Researcher: The target is a helix-turn-helix DNA binding domain protein: MTTIAARPLNVIANEIKRDWAKPFYGAAPYLDAMAALGDIDERYGCYSAEFIVLGFLANSGSWRGQVARRIKKELTDILG

The starting antibody Fv, with its heavy chain (HC) and light chain (LC) each numbered sequentially, is: VH: EVTLKESGPALVKPTQTLTLTCTFSGFSLSTVGVIVGWIRQPPGKALEWLANIFFLDEKRYNPSLKNRLTISKDTSKNQVVLTMTNMDPVDTATYYCARNQDGIFYVWGQGTMVTVSS VL: DIQMTQSPSSLSASVGDRVTITCLASEDIDDYLAWYQQKPGKAPKLLIYAADTLQSGVPSRFSGSGSGTDYTLTISSLQPEDFATYYCQQQRSLPSTFGGGTKVEIK

This is the structural model for those sequences.
């Protein structure tokens, strides 16, 4: 049985930017913040990385497709 | 049930400052990712977006009104406040607050009619 | 700013008619388009988002279509409760802008 280690948030954010080239304007600040984060235990200013990921997910409803579904599940799994 | 309610004066004189408060029930402004906006509608005319306030305290204003608008939130009171300076009779409208999800205003307050006249 | 041109501004129709309302955006809005219904004295109600996705609780006689700059709201069989004013809204960029509205009246 193999446990898959979580990818860094900045790596995930870069893949998101490639697939969602013109993101919803409400998601863009969270996406930019994720690009500056590695581990889910890090902080972005006064906000936890967990908080930033939750904010992105809350504003990503218009991001659709196979890549979107996969990454949204990946982020949800990282949050536990 | 998520609800929003606008409150403020029904009548404002020209040049005065309008202050409107949007009070929320059934959800908290502390909710991650929440976006709240203000939209107005002059009698018999189309809807016009005024401002959004984002969870990360970012604010965006309609450029045609940007020097007149200020939006803020008070999470402890579960309220969003819009201030609009130098009111004019052309600003007579119903003012709505609404919760935005993914760019869409999916829950609206009932609206509050503001008349600007001498 | 992205301008939304909505047509017609008004129309008269009978119960059971198929009604089509169009919105043209001044530039590509990538399906960031919503449709609202508004009855007199009431706040707008969301019908469709992302150009073609029906909001929960909205009857299936409403449908959205289009892409790029050209978008359409269709009511397949008009019902008495559908007499209202309809607005489109782009959410691609700020300022978010609305169409001028289409008033659907009983014939």
């Amino acid at each position: 049985m193999t446990t898959i280690a979580a990818r860094p948030l900045n790596v995930i954010a870069n893949e998101i930017k490639r697939d969602w080239a013109k993101p919803f304007y409400g998601a863009a600040p969270y996406l930019d913040a994720m690009a500056a984060l590695g581990d889910i235990d890090e902080r972005y200013g006064c906000y936890s990385a967990e908080f930033i990921v939750l904010g992105f997910l809350a504003n990503s409803g218009s991001w659709r497709g196979q890549v979107a579904r996969r990454i949204k599940k990946e982020l949800t799994d990282i949050l536990g | 049930e998520v609800t929003l309610k606008e409150s403020g004066p029904a009548l404002v004189k020209p040049t005065q400052t309008l202050t409107l408060t949007c009070t929320f029930s059934g959800f908290s402004l502390s909710t991650v990712g929440v976006i709240v906006g203000w939209i107005r509608q002059p009698p018999g005319k189309a809807l016009e977006w005024l401002a959004n306030i984002f969870f990360l305290d970012e604010k965006r204003y309609n450029p045609s009104l940007k020097n007149r608008l200020t939006i803020s939130k008070d999470t402890s009171k579960n309220q969003v406040v819009l201030t609009m300076t130098n009111m004019d009779p052309v600003d007579t409208a119903t003012y709505y607050c609404a919760r935005n999800q993914d760019g869409i205003f999916y829950v609206w307050g009932q609206g509050t009619m503001v008349t600007v006249s001498s | 700013d992205i301008q939304m041109t909505q047509s017609p501004s008004s129309l008269s129709a009978s119960v059971g008619d198929r009604v089509t309302i169009t919105c043209l955006a001044s530039e590509d809005i990538d399906d960031y388009l919503a449709w609202y219904q508004q009855k007199p004295g009431k706040a707008p109600k969301l019908l469709i988002y992302a150009a073609d996705t029906l909001q929960s609780g909205v009857p299936s006689r409403f449908s959205g279509s289009g892409s790029g700059t050209d978008y359409t709201l269709t009511i397949s069989s008009l019902q008495p409760e559908d007499f209202a004013t309809y607005y489109c809204q782009q959410q691609r960029s700020l300022p978010s802008t609305f169409g001028g509205g289409t008033k659907v009246e009983i014939k």

Modeller: All structures and changes in binding here are computed, not measured.

Researcher: HC Val32, in CDR-H1, rests against Phe51 and Leu54 on a target helix. Does HC p.Val32Pro make the binder stick better?

Modeller: Yes, predicted binding improves, and this becomes the baseline. Proline keeps both contacts, and the HC Gly33 backbone gains a hydrogen bond to target Tyr30. The rigid ring may hold the loop in a shape that suits the helix.

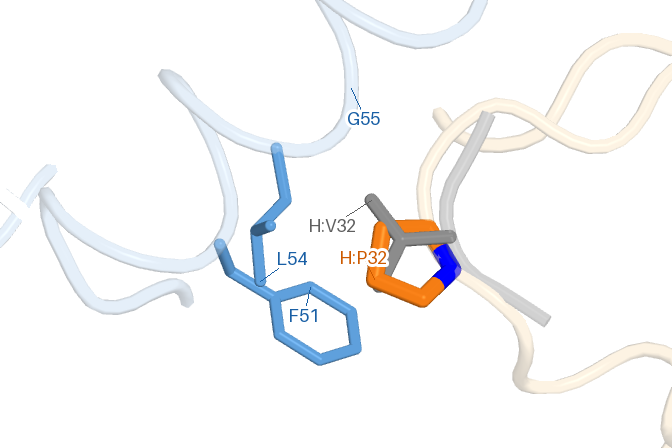
HC p.Val32Pro, with the old side chain gray, the new one orange, and target Phe51, Leu54 and Gly55 blue. Throughout, dashed lines are the polar contacts of just the one model drawn; the description keeps to bonds found in a majority of the models.

Researcher: HC Pro32 meets target Phe51 and Leu54, HC Phe55 in CDR-H2 meets target Tyr30, Tyr47 and Phe51, and LC Leu94 in CDR-L3 meets target Tyr25. Does HC p.Pro32Ser + HC p.Phe55Val + LC p.Leu94Val push affinity up or down?

Modeller: Neither direction, by prediction, so the baseline stays. Serine keeps proline's contacts and hydrogen-bonds to the backbone of target Phe51 and Gly55. HC Val55 touches target Phe51 and bonds through its backbone to target Tyr47, while LC Val94 stays on target Tyr25. Gains and losses may cancel.

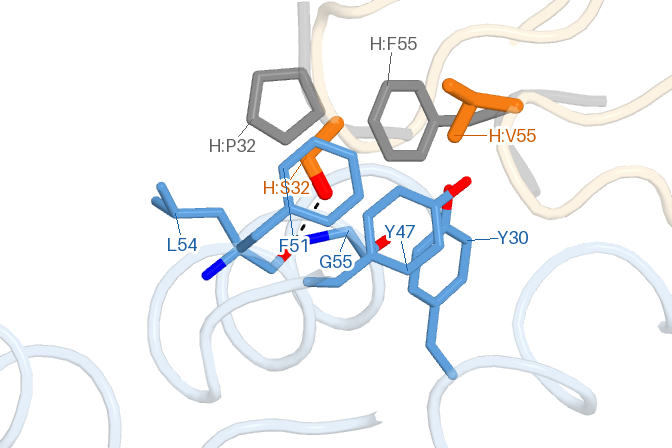
HC p.Pro32Ser + HC p.Phe55Val with target Tyr30, Tyr47, Phe51, Leu54 and Gly55.

Researcher: The HC Gly33 backbone hydrogen-bonds to target Tyr30 and Asn59. What does HC p.Gly33Leu do to affinity?

Modeller: It sharply reduces predicted affinity. No reliable bound arrangement emerges, so I can only infer that leucine is too bulky for so close an approach.

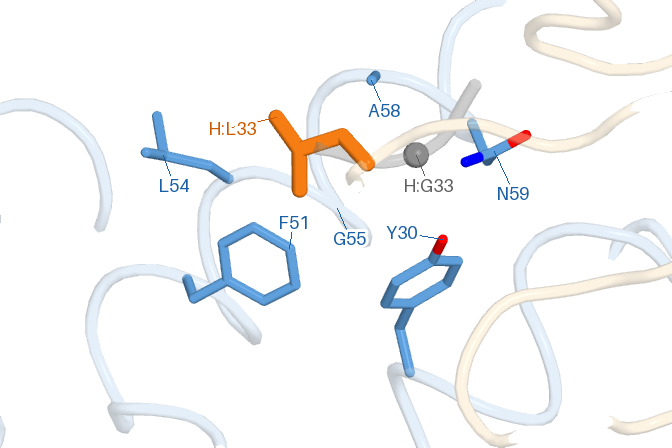
HC p.Gly33Leu with target Tyr30, Gly55, Ala58 and Asn59.

Researcher: Does HC p.Gly33Asn, a polar replacement for that hydrogen-bonded glycine, improve binding?

Modeller: No, predicted binding is far worse. Asparagine leans on target Ala58, but both backbone bonds disappear. A side chain here probably displaces the loop even when it is polar.

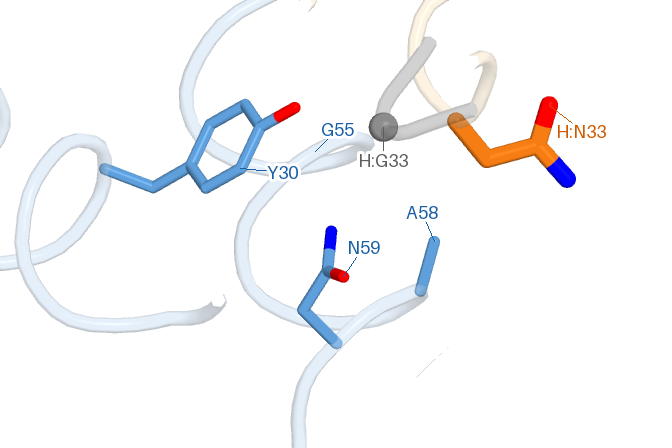
HC p.Gly33Asn beside target Tyr30, Gly55, Ala58 and Asn59.

Researcher: HC Phe55 lies among target Tyr30, Tyr47 and Phe51. Does HC p.Phe55Pro move affinity up or down?

Modeller: Neither, in the prediction, and it is not kept. Proline retains only target Tyr30, while HC Leu56 gains target Ile52. This suggests the phenyl ring gives little net benefit despite its aromatic neighbours.

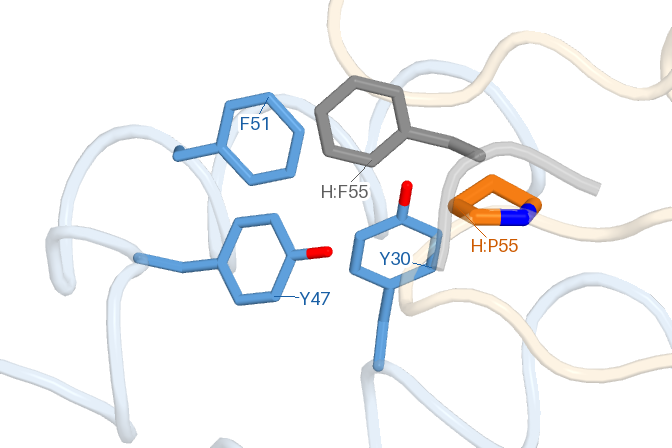
HC p.Phe55Pro with target Tyr30, Tyr47 and Phe51.

Researcher: HC Asp102, in CDR-H3, touches target Asn59 and Gly61 and hydrogen-bonds to the target backbone at Ser60 and Gly61. What does HC p.Asp102Glu do to affinity?

Modeller: It reduces computed affinity. Glutamate keeps those contacts and adds a bond to the backbone of target Ser62, so the contacts don't explain the loss. The longer side chain may cost more to hold still.

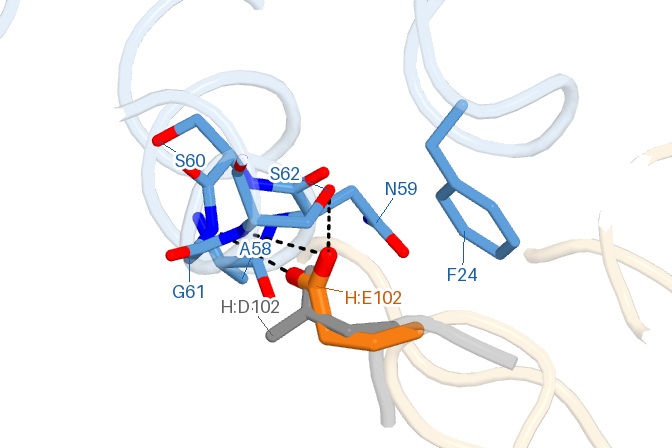
HC p.Asp102Glu with target Asn59, Ser60, Gly61 and Ser62.

Researcher: Back at HC Gly33, with its bonds to target Tyr30 and Asn59, does HC p.Gly33Ala make the binder stick better?

Modeller: No, modelled binding is worse. Alanine only grazes the target and loses both bonds. Even a methyl group seems too much, though it costs less than leucine or asparagine.

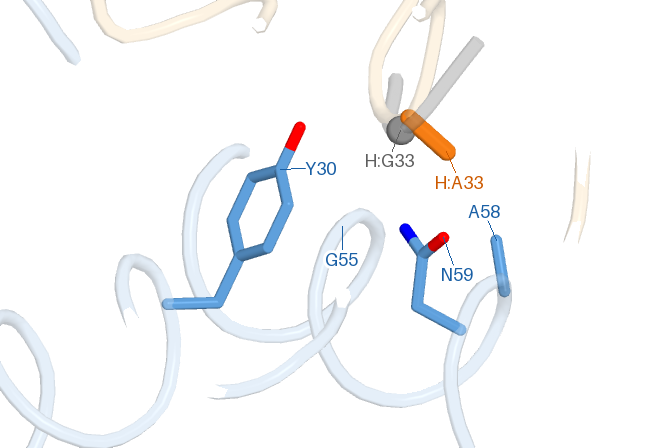
HC p.Gly33Ala beside target Tyr30, Gly55, Ala58 and Asn59.

Researcher: LC Ser93, in CDR-L3, just brushes target Tyr25. Which way does LC p.Ser93Arg push affinity?

Modeller: Down, by prediction. Arginine finds no stable partner, and LC Tyr32 trades its hydrogen bond to target Ser62 for others at target Trp20, Lys22 and Phe24. Extra positive charge may be unwelcome near that lysine.

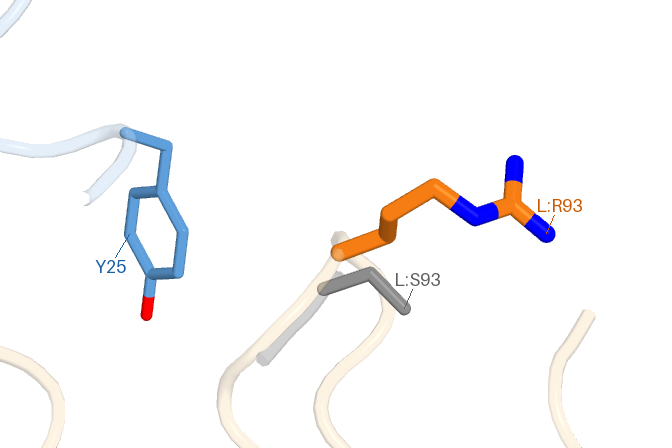
LC p.Ser93Arg with target Tyr25.

Researcher: HC Leu56, in CDR-H2, sits against target Pro29, Tyr30 and Tyr47. What does HC p.Leu56Val do to affinity?

Modeller: It leaves predicted affinity about level, so leucine stays. Valine still reaches both tyrosines, and HC Glu58 picks up target Pro29, perhaps compensating for the shorter side chain.

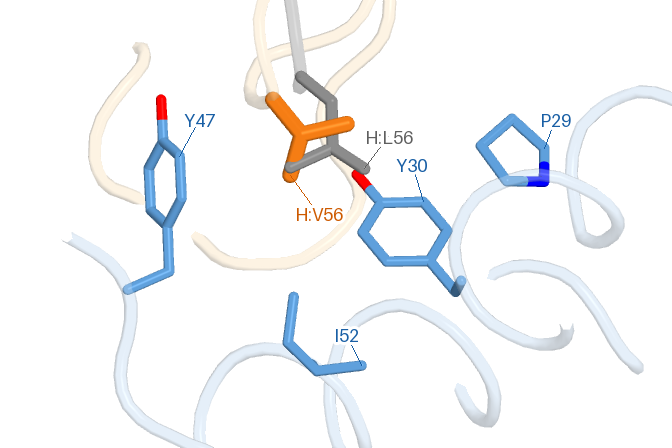
HC p.Leu56Val with target Pro29, Tyr30, Tyr47 and Ile52.

Researcher: LC Leu94 rests on target Tyr25. Does LC p.Leu94Ile improve binding?

Modeller: No, binding is predicted to worsen. Isoleucine still meets that tyrosine, while LC Tyr32 changes hydrogen-bond partners and LC Asp52 gains a salt bridge to target Arg64. Branching nearer the backbone may shift the light chain, but the contacts give no clear cause.

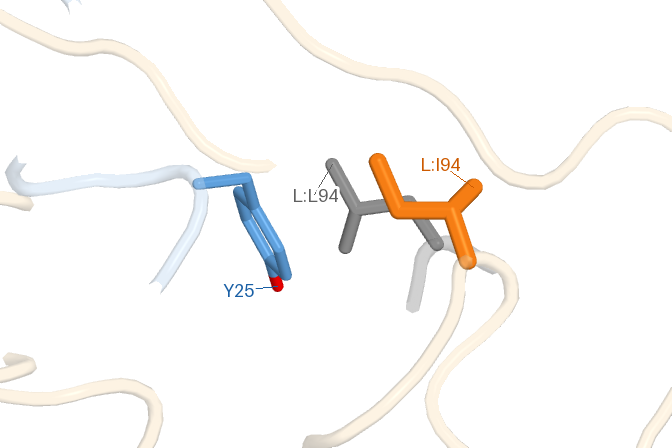
LC p.Leu94Ile with target Tyr25.

Researcher: HC Pro32 nestles against target Phe51 and Leu54. Does HC p.Pro32Met send affinity up or down?

Modeller: Far down, in the prediction. Methionine keeps only target Leu54, and HC Gly33 loses both backbone bonds. A long, flexible residue probably unseats the loop.

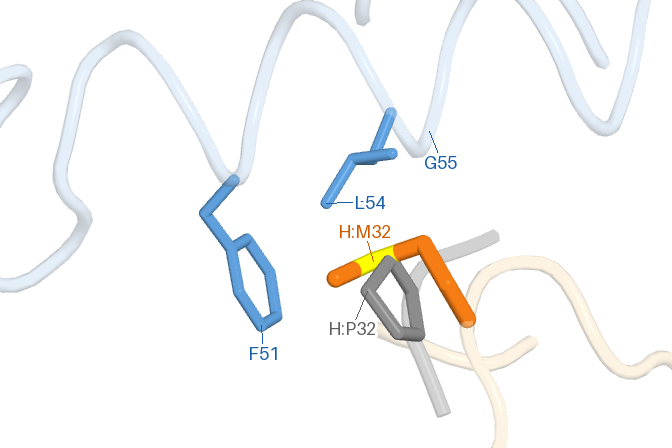
HC p.Pro32Met with target Phe51, Leu54 and Gly55.

Researcher: That same proline meets the target helix, HC Asp102 engages target Asn59 through Gly61, and LC Tyr32 in CDR-L1 contacts target Phe24 and Ser62. What does HC p.Pro32Leu + HC p.Asp102Ser + LC p.Tyr32Lys do to affinity?

Modeller: It greatly reduces expected affinity, and the binder cannot be placed with confidence. Disturbing three contact sites may be too much, but no single edit can be blamed.

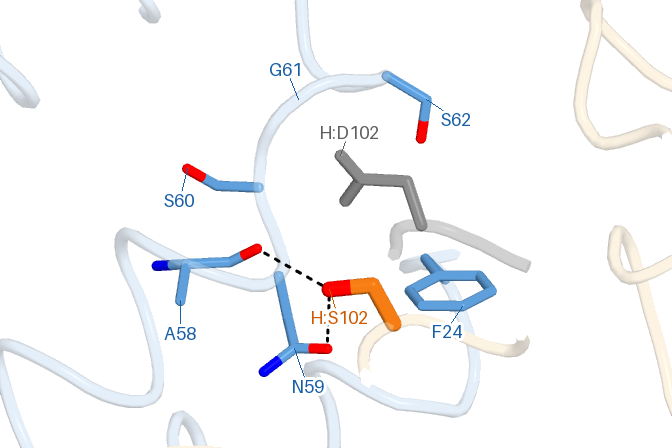
HC p.Asp102Ser with target Asn59, Ser60, Gly61 and Ser62.

Researcher: HC p.Phe55Ala removes the ring that touches target Tyr30, Tyr47 and Phe51. Does the binder stick better?

Modeller: Yes, predicted binding improves, making this the baseline. Alanine hardly reaches those residues, but HC Glu58 now meets target Pro29, and LC Arg92 bonds to the backbone of target Lys22. Less bulk may let the binder settle better. Proline also removes bulk, but its backbone constraint might cancel the benefit.

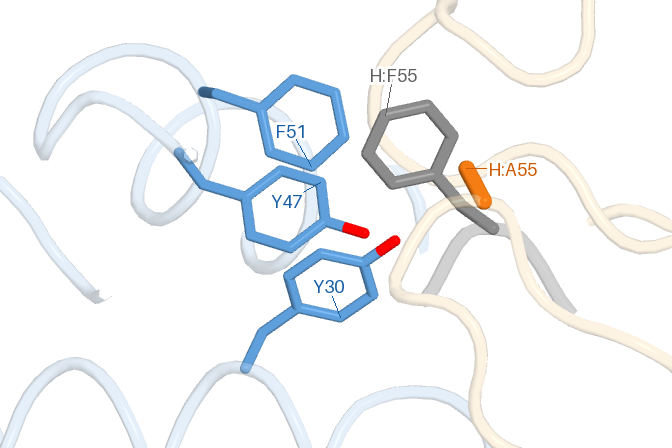
HC p.Phe55Ala with target Tyr30, Tyr47 and Phe51.

Researcher: HC Pro32 still lies on target Phe51 and Leu54. Which way does HC p.Pro32Gly move affinity?

Modeller: Steeply down, as modelled. Glycine only skims the helix, and the contacts just gained vanish. It likely sacrifices both hydrophobic surface and loop stiffness.

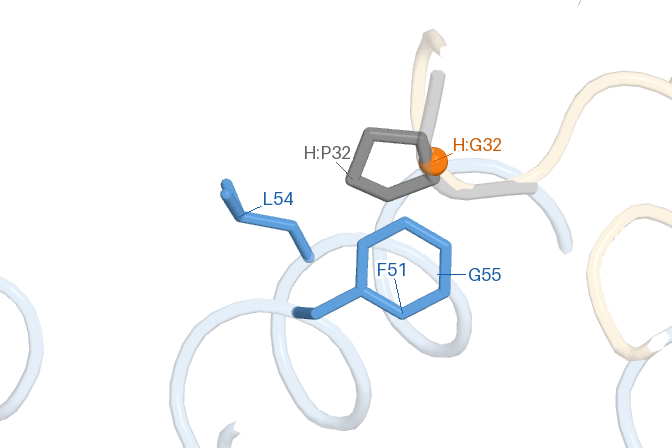
HC p.Pro32Gly with target Phe51, Leu54 and Gly55.

Researcher: HC Leu56 now touches target Pro29, Tyr30, Tyr47 and Ile52, and HC Glu58 touches target Pro29. LC Arg92 contacts target Lys22, bringing like charges together. What does HC p.Leu56Phe + HC p.Glu58Lys + LC p.Arg92Asp do to affinity?

Modeller: It raises predicted affinity, and all three edits join the baseline. Phenylalanine keeps leucine's partners and adds target Ala33 and Tyr44. HC Lys58 stays on target Pro29, and LC Asp92 forms a salt bridge with target Lys22. Fuller packing and attraction in place of repulsion are both plausible causes, which this trial cannot separate.

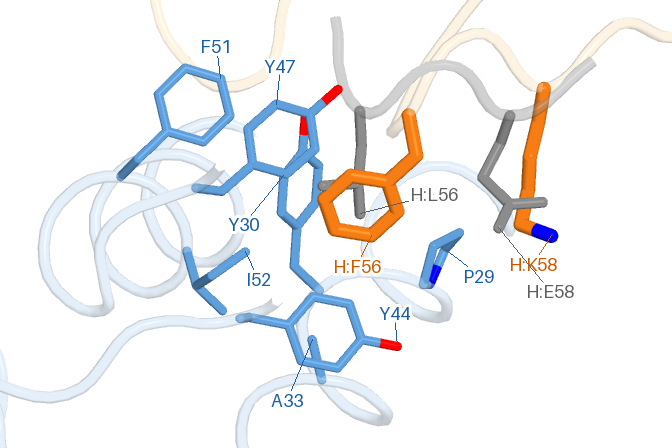
HC p.Leu56Phe + HC p.Glu58Lys with target Pro29, Tyr30, Ala33, Tyr44, Tyr47 and Ile52.

Researcher: HC Phe54 rests on target Pro29, HC Gly103 in CDR-H3 grazes target Phe24 and Tyr25, and LC Ser93 brushes that tyrosine. Does HC p.Phe54Tyr + HC p.Gly103Phe + LC p.Ser93Asn improve binding?

Modeller: No, predicted binding stays roughly where it is, and the baseline stands. HC Tyr54 adds target Tyr25 and Gly26, HC Phe103 meets target Phe24 and Ser62, and LC Asn93 scarcely reaches target Lys22. HC Gln101 loses its bond to the backbone of target Ala58, possibly offsetting the added packing.

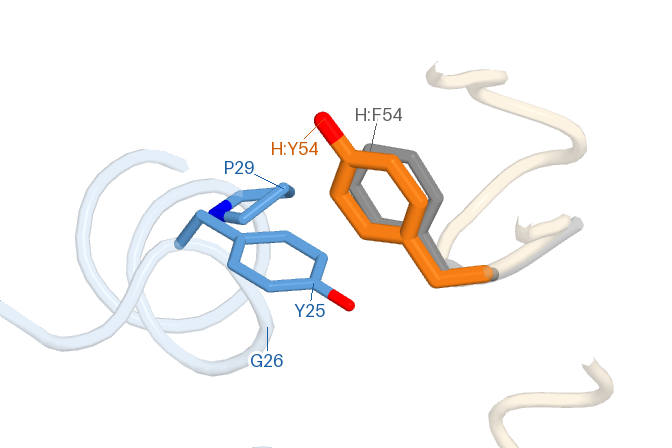
HC p.Phe54Tyr with target Tyr25, Gly26 and Pro29.

Researcher: Does HC p.Gly103Lys alone, at that glycine near target Phe24 and Tyr25, push affinity up or down?

Modeller: Neither direction, the prediction suggests, so glycine stays. Lysine also meets target Phe24 and Ser62, and HC Gln101 again loses its bond. A large side chain here seems to exchange one interaction for another.

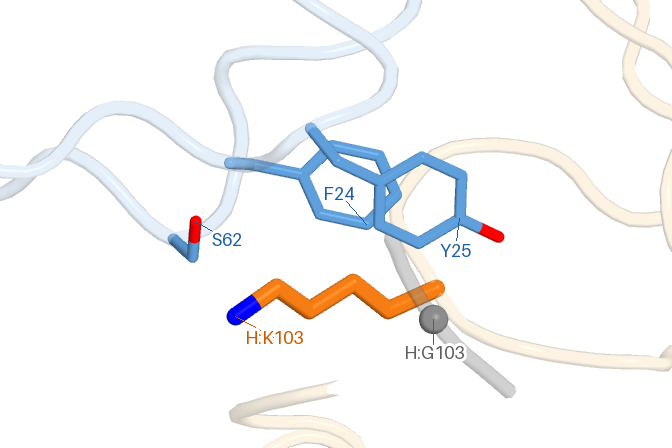
HC p.Gly103Lys with target Phe24, Tyr25 and Ser62.

Researcher: HC Pro32 contacts target Phe51 and Leu54, HC Ala55 contacts target Pro29 and Tyr30, and HC Phe56 fills the patch around target Tyr44 and Tyr47. What does reverting them, HC p.Pro32Val + HC p.Ala55Phe + HC p.Phe56Leu, do to affinity?

Modeller: It reduces predicted affinity by a large margin. Valine keeps proline's contacts and HC Phe55 regains its aromatic partners, but HC Leu56 holds only target Tyr47. The baseline's three residues appear to matter as a group, perhaps because a small HC residue 55 leaves room for a ring next door.

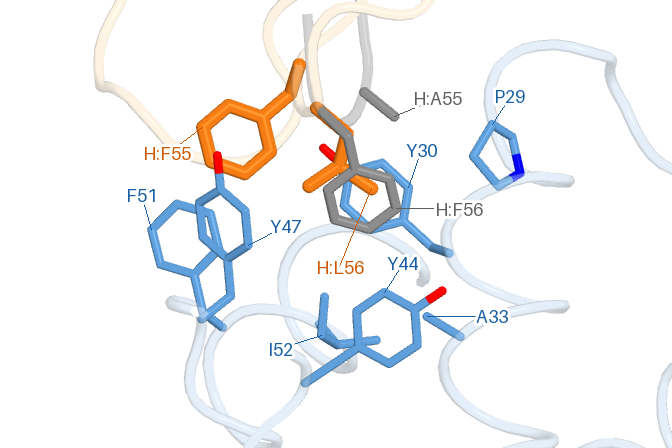
HC p.Phe56Leu + HC p.Ala55Phe with target Pro29, Tyr30, Tyr44, Tyr47 and Phe51.

Researcher: Which design is best overall?

Modeller: The one carrying HC p.Val32Pro + HC p.Phe55Ala + HC p.Leu56Phe + HC p.Glu58Lys + LC p.Arg92Asp. It is predicted to bind far better than the start, with a confidently modelled interface. Its sequence is: VH: EVTLKESGPALVKPTQTLTLTCTFSGFSLSTPGVIVGWIRQPPGKALEWLANIFAFDKKRYNPSLKNRLTISKDTSKNQVVLTMTNMDPVDTATYYCARNQDGIFYVWGQGTMVTVSS VL: DIQMTQSPSSLSASVGDRVTITCLASEDIDDYLAWYQQKPGKAPKLLIYAADTLQSGVPSRFSGSGSGTDYTLTISSLQPEDFATYYCQQQDSLPSTFGGGTKVEIK

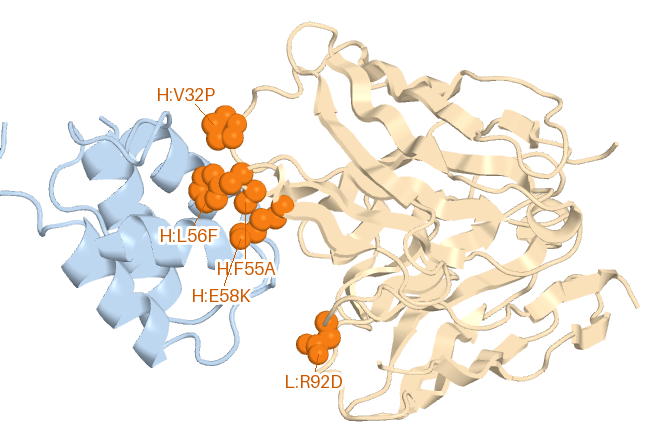
The final complex, with the target pale blue, the binder pale orange, and side chains that differ from the start as orange spheres.

Researcher: What does this target want from a binder?

Modeller: In CDR-H1, the predictions favor rigid, compact HC Pro32 against target Phe51 and Leu54, followed by HC Gly33, whose backbone bonds to target Tyr30 and Asn59. In CDR-H2 they favor small HC Ala55. Aromatic HC Phe56 in the target's tyrosine-rich patch, HC Lys58, and acidic LC Asp92 opposite target Lys22 are favored as a set. Short, acidic HC Asp102 suits the loop around target Gly61, and hydrophobic LC Leu94 suits target Tyr25.

The predictions argue against a side chain at HC 33, methionine or glycine at HC 32, and arginine at LC 93. Even conservative edits, glutamate at HC 102 or isoleucine at LC 94, lower predicted binding, and extra contacts from bulk at HC 103 bring no predicted gain.